Target, a DUF4279 domain-containing protein from Methylobacter tundripaludum: MDSFVRLKITLDSDSTLDIQELNKLLPDRVWSKGDIRPNTKIIEKSAGCIFFSGLEKEASLDQHLEALLLRTKPVATKIKKLSERNTVEVWCAIYTDSAPPLFFDSNIVDGIANLGANFDIDLYLLPERVE

Starting minibinder: MSLEELLKERGYKPEPMTEEEREEAEEMAFEAAHELGLRSFALNIKIYPPIKLSDGSYLAILEGKRIDPETGEPVTRRIYVFLDTQEVEEYEVR

All structures and effects on binding here are computed, so they are informed guesses rather than measurements.

## Trial 1: Tyr48Phe/Tyr58Phe

Binder loop residue Tyr48 rests against target Pro127, Arg129 and Val130, while binder Tyr58, in strand 2, has no lasting target contact. The variant's predicted affinity stays about level with the parent's, and the starting design is kept. Phe48 has the same neighbors, suggesting that neither hydroxyl contributes much.

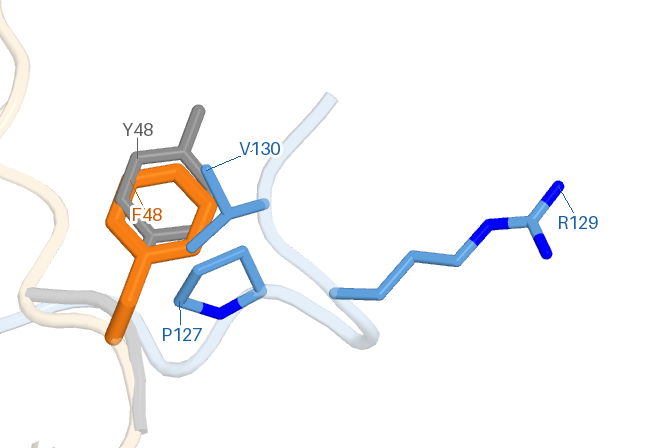
Tyr48Phe beside target Pro127, Arg129 and Val130, with the old side chain gray, the new one orange and target residues blue. Only one of the repeated predictions is pictured each time, with dashes for its possible hydrogen bonds; the text goes by what most predictions agree on, which may be fewer bonds.

## Trial 2: Glu26Met/Ile45Leu/Ile47Leu

Glu26, in binder helix 2, grazes target Lys57. The loop isoleucines lie against target Tyr124 and form backbone hydrogen bonds with target Leu125. These mutations shift predicted binding favorably, and the variant becomes the parent.

The leucines preserve those contacts. Met26 and Leu47 now meet target Tyr95, with Leu47 adding a hydrogen bond through its backbone. Covering this aromatic ring plausibly outweighs the contacts that binder Tyr48 and Ile61 lose with target Val130, though no mutation can be credited alone.

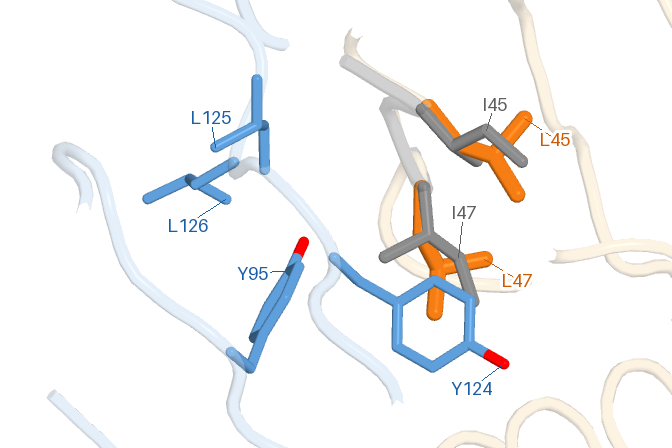
Ile47Leu and Ile45Leu with target Tyr95, Tyr124, Leu125 and Leu126.

## Trial 3: Glu35Gln/Thr85Phe

Glu35, in binder helix 2, forms salt bridges with target Lys8 and Arg37, and binder loop residue Thr85 touches target Lys41. One would expect this variant to bind far more weakly than the parent, which stays.

Neutral Gln35 only brushes its basic partners. Phe85 still meets Lys41, but binder Asp84 loses its salt bridge to that lysine. Lost charge pairing at either site could explain the drop.

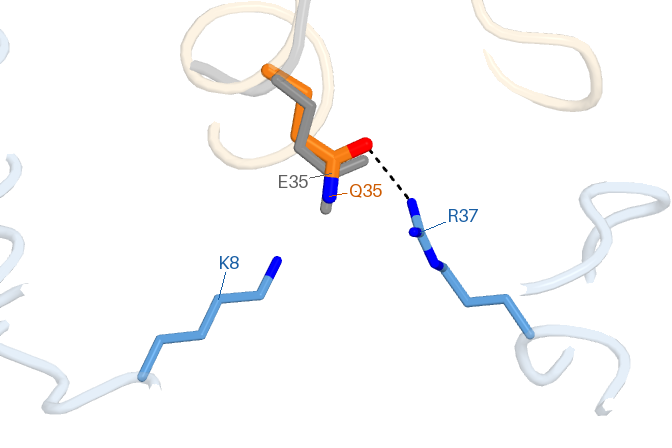
Glu35Gln with target Lys8 and Arg37.

## Trial 4: Glu23Asp/Lys46Thr

Glu23, in binder helix 2, pairs with target Lys57, and binder loop residue Lys46 skims target Leu125 and Pro127. The predicted effect is favorable, and both mutations carry forward.

Asp23 keeps the salt bridge and nestles against Lys57, while Thr46 settles onto Pro127. Shorter side chains may fit these surfaces more snugly.

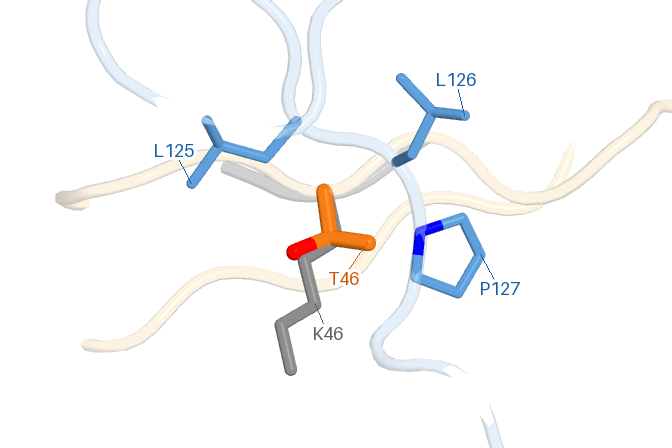
Lys46Thr with target Leu125, Leu126 and Pro127.

## Trial 5: Glu31Tyr/Leu83Tyr

Glu31, in binder helix 2, bridges to target Arg37 and leans on target Trp91. Binder loop residue Leu83 hardly reaches target Thr40 and Ile42. Predicted affinity sinks far below the parent's, and the pair is dropped.

Tyr31 hydrogen-bonds to target Arg6 and contacts target Ile50 and Trp91, but gives up the salt bridge. Tyr83 remains peripheral. Binder Arg39 also loses its hydrogen bond to the target's Ile121 backbone. The new contacts apparently cannot repay these losses.

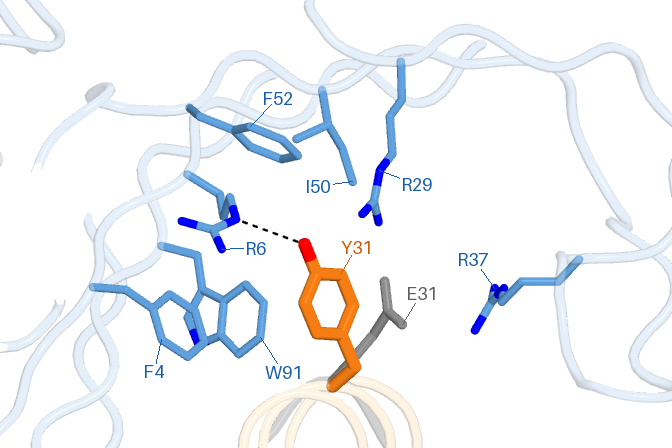
Glu31Tyr with nearby target residues, including Arg6, Arg37, Ile50 and Trp91.

## Trial 6: Asp23Glu/Glu35Ile

Binder Asp23 pairs with target Lys57, and binder Glu35 with target Lys8 and Arg37. Placed in the parent, these mutations shift predicted binding unfavorably and are discarded.

Glu23 now only grazes Lys57, and Ile35 only grazes Arg37. A hydrocarbon side chain cannot balance positive charge, and the salt bridges lost at both positions probably account for the decline.

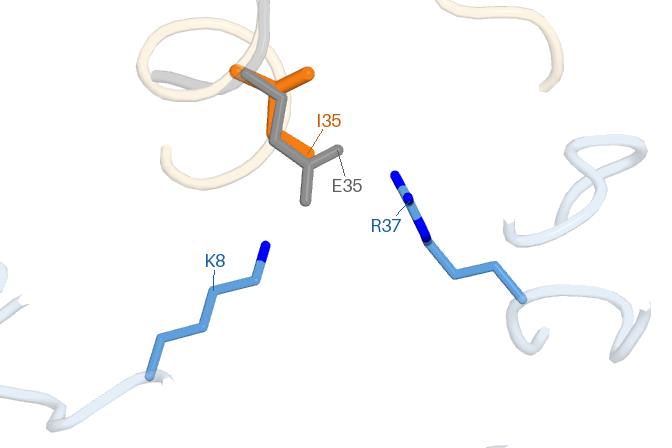
Glu35Ile with target Lys8 and Arg37.

## Trial 7: Leu62Lys/Leu83Met

Leu62, in binder strand 2, sits against target Tyr124, while binder Leu83 lies at the fringe of target Thr40 and Ile42. The variant is expected to bind much more weakly, so the parent stands.

Lys62 nearly loses Tyr124, and binder Leu47 slips off target Tyr95. A charge probably suits this hydrophobic patch poorly. Met83 stays marginal, though an effect on the binder's own fold is possible.

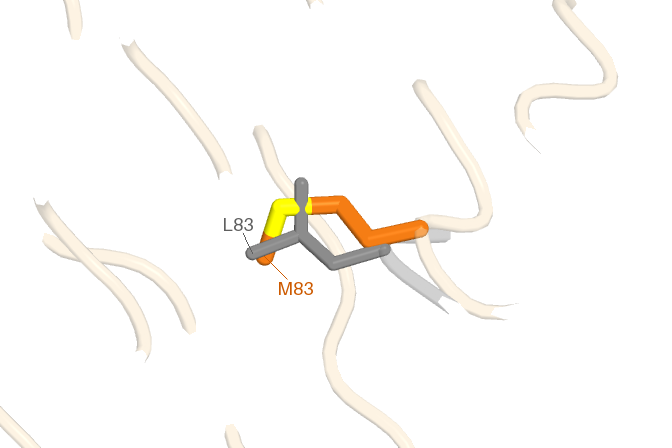
Leu83Met, with no target residue close enough to be drawn.

## Trial 8: Asn44Asp/Tyr48Phe

In the binder loop, Asn44 touches target Leu125 and Tyr48 touches target Pro127. The computed effect is unfavorable, and neither mutation is kept.

Phe48 holds its contact, whereas Asp44 loses its own. Since Phe48 was tolerated in trial 1, the new charge beside a leucine is the likelier cause.

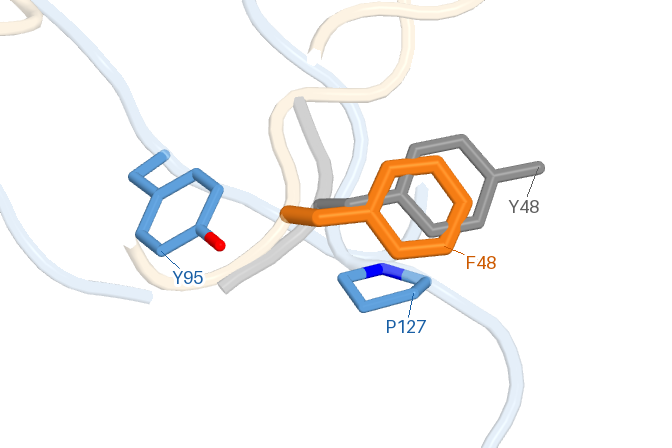
Tyr48Phe with target Tyr95 and Pro127.

## Trial 9: Asp23Trp/Met26Tyr/Leu62Ile

Binder Asp23, Met26 and Leu62 engage target Lys57, Tyr95 and Tyr124, respectively. The variant's affinity is predicted to fall below that of the parent, which remains in place.

Trp23 lies against target Asp2 and Lys57 without a salt bridge, Tyr26 adds a hydrogen bond to Tyr95, and Ile62 lets go of Tyr124. Isoleucine is as hydrophobic as leucine, so shape may matter at position 62.

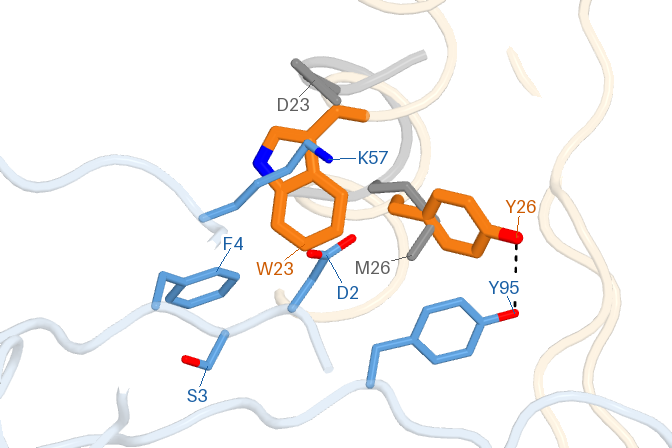
Asp23Trp and Met26Tyr with nearby target residues, including Asp2, Lys57 and Tyr95.

## Trial 10: Met26Trp/Glu31Val/Pro49Asn

Binder Met26 covers target Tyr95, binder Glu31 meets target Arg37 and Trp91, and binder loop residue Pro49 skims target Tyr95 and Pro127. These mutations shift modelled binding unfavorably and are set aside.

Trp26 trades Tyr95 for target Leu126, Val31 keeps Trp91 but not the salt bridge, and Asn49 makes no stable contact. Binder Phe30 also leaves target Ala93, hinting that the helix sits less well.

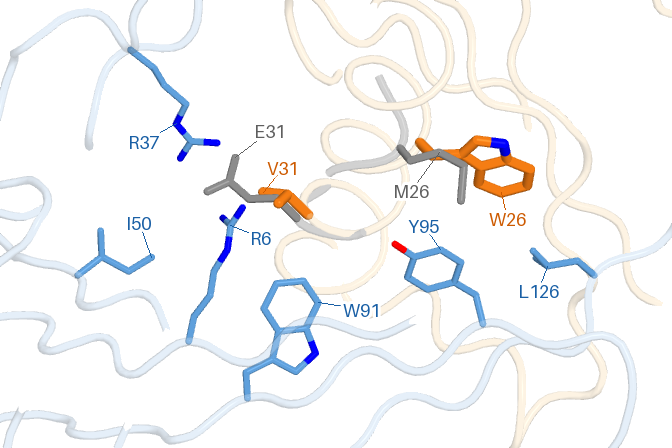
Glu31Val and Met26Trp with nearby target residues, including Arg37, Trp91, Tyr95 and Leu126.

## Trial 11: Phe30His/Leu47Met/Leu83Lys

Phe30, in binder helix 2, nests among target Phe4, Trp91, Ala93, Tyr95 and Tyr124. Binder Leu47 engages target Tyr95 and Leu125, and binder Leu83 is peripheral. One would expect far weaker binding than the parent's, and the variant is dropped.

The prediction yields no reliable arrangement of the complex, so new contacts cannot be read. Polar histidine in an aromatic pocket is a reasonable suspect, but every variant altering Leu83 has also fared very poorly.

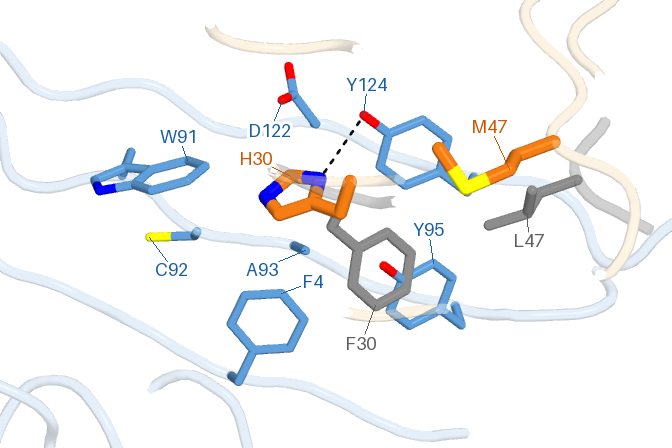
Phe30His and Leu47Met with nearby target residues, including Phe4, Trp91, Tyr95 and Tyr124.

## Trial 12: Tyr48Asp/Gln86Glu

Binder Tyr48 rests on target Pro127, and Gln86, in binder strand 4, on target Ile42. The predicted effect is unfavorable, so the parent is retained.

Both contacts survive, and Glu86 gains a salt bridge with target Arg37. Aspartate may cover proline less well than a ring does, and binder Arg39 again loses its bond to target Ile121. An extra salt bridge does not guarantee a gain.

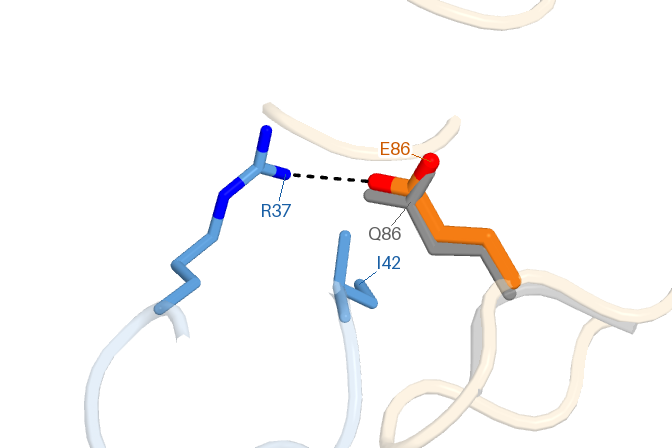
Gln86Glu with target Arg37 and Ile42.

## Trial 13: Thr46Val/Arg77Val

Binder Thr46 touches target Pro127, while Arg77, in binder strand 3, has no persistent target contact. Predicted affinity rises above the parent's, and this variant takes its place.

Val46, with a methyl replacing the hydroxyl, contacts target Leu125 as well as Pro127, which plausibly suits these nonpolar neighbors. Val77 stays clear of the target but might help indirectly, since valine favors strands.

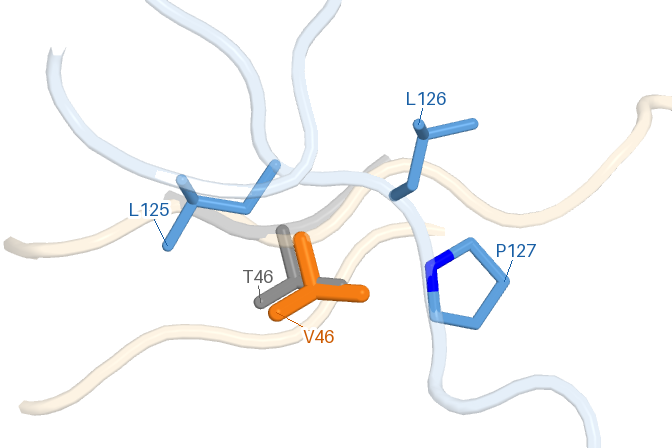
Thr46Val with target Leu125, Leu126 and Pro127.

## Trial 14: Val46Thr/Gln86Met/Glu89Asp

Binder Val46 lies against target Leu125 and Pro127, and binder Gln86 against target Ile42. The binder's Glu89, in strand 4, makes no regular target contact. These mutations leave predicted binding about where it was, and the parent stays.

Thr46 and Met86 keep the same partners, and Asp89 gains none. Position 46 seems to accept either small branched residue, which cautions against crediting Val46 alone for trial 13.

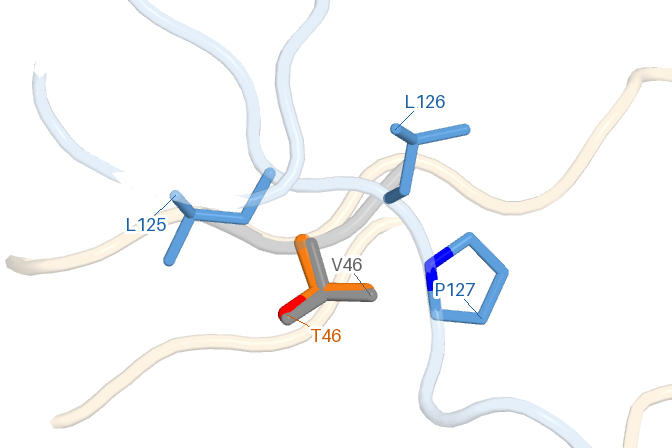
Val46Thr with target Leu125, Leu126 and Pro127.

## Trial 15: Phe30His/His34Ile

Binder Phe30 fills the target's aromatic pocket. One turn along, binder His34 hydrogen-bonds to target Glu89 and Asp122 and lies against target Trp91 and Asp120. The variant is expected to bind far more weakly and is discarded.

The binder docks differently. His30 now hydrogen-bonds to target Glu89, Trp91 and Asp122, roughly taking over His34's role, while Ile34 hardly reaches the target. This suggests that the original pairing of ring with pocket and histidine with acids positions the helix.

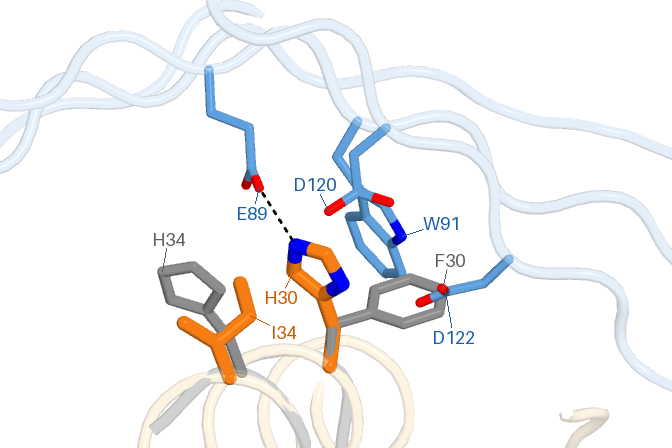
Phe30His and His34Ile with target Glu89, Trp91, Asp120 and Asp122, the old binder laid onto the new pose.

## Trial 16: Glu35Asp/Tyr48Phe/Gln86Met

Binder Glu35 pairs with target Lys8 and Arg37, while binder Tyr48 and Gln86 touch target Pro127 and Ile42, respectively. The predicted effect is unfavorable, and the parent is kept.

Each new residue keeps its partners, although binder Glu27 leaves target Phe4, so the contacts explain little. Phe48 and Met86 each appeared in neutral trials, hinting that length matters alongside charge at position 35.

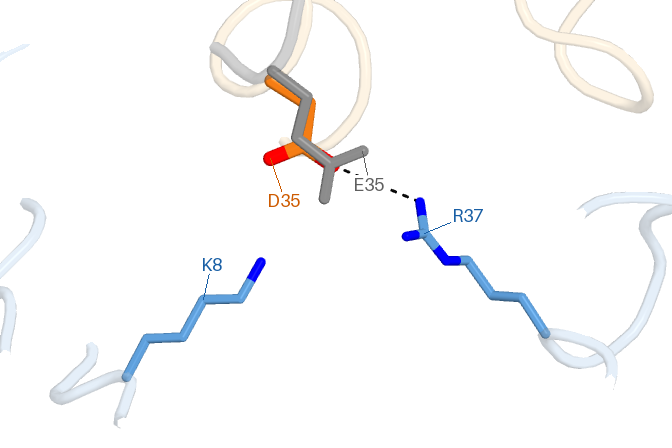
Glu35Asp with target Lys8 and Arg37.

## The resulting design

The best design comes from trial 13 and carries Glu23Asp/Glu26Met/Ile45Leu/Lys46Val/Ile47Leu/Arg77Val relative to the start. It is predicted to bind far better than the starting design, with a confidently modelled interface.

Final sequence: MSLEELLKERGYKPEPMTEEERDEAMEMAFEAAHELGLRSFALNLVLYPPIKLSDGSYLAILEGKRIDPETGEPVTVRIYVFLDTQEVEEYEVR

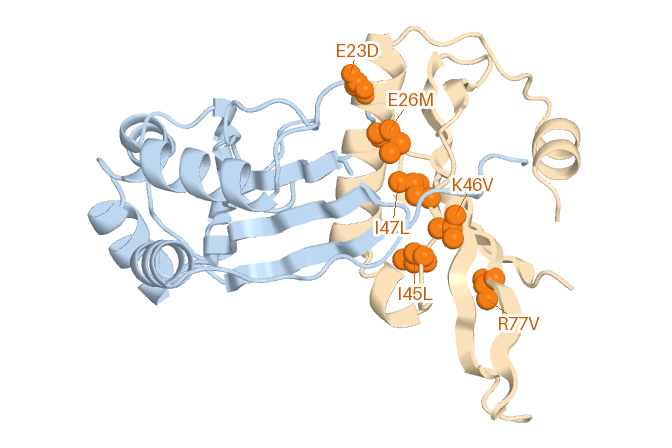
The final complex, with the target pale blue, the binder pale orange and side chains that differ from the start as orange spheres.

## What the target wants

The predictions favor a hydrophobic center on the target's strands: binder Phe30 in the aromatic pocket, Met26 and Leu47 on target Tyr95, and Leu45 and Leu62 on target Tyr124. The backbone of binder residues 45 and 47 pairs with target Leu125, with valine or threonine between them and a ring at binder position 48 over target Pro127.

Around this center, they favor complementary polar groups. Binder Asp23 faces target Lys57, binder Glu31 and Glu35 serve the target's Arg37 and Lys8 patch, and binder Asp84 meets target Lys41. Binder His34 and Arg39 answer the target's acidic cluster of Glu89, Asp120 and Asp122.

Although every trial combines mutations, the predictions argue against removing these charges, shortening binder Glu35, or placing histidine at binder position 30, large aromatics at 26, or charges at 44, 48 or 62. They also favor leaving binder Leu83 alone, though its slight target contact does not explain why.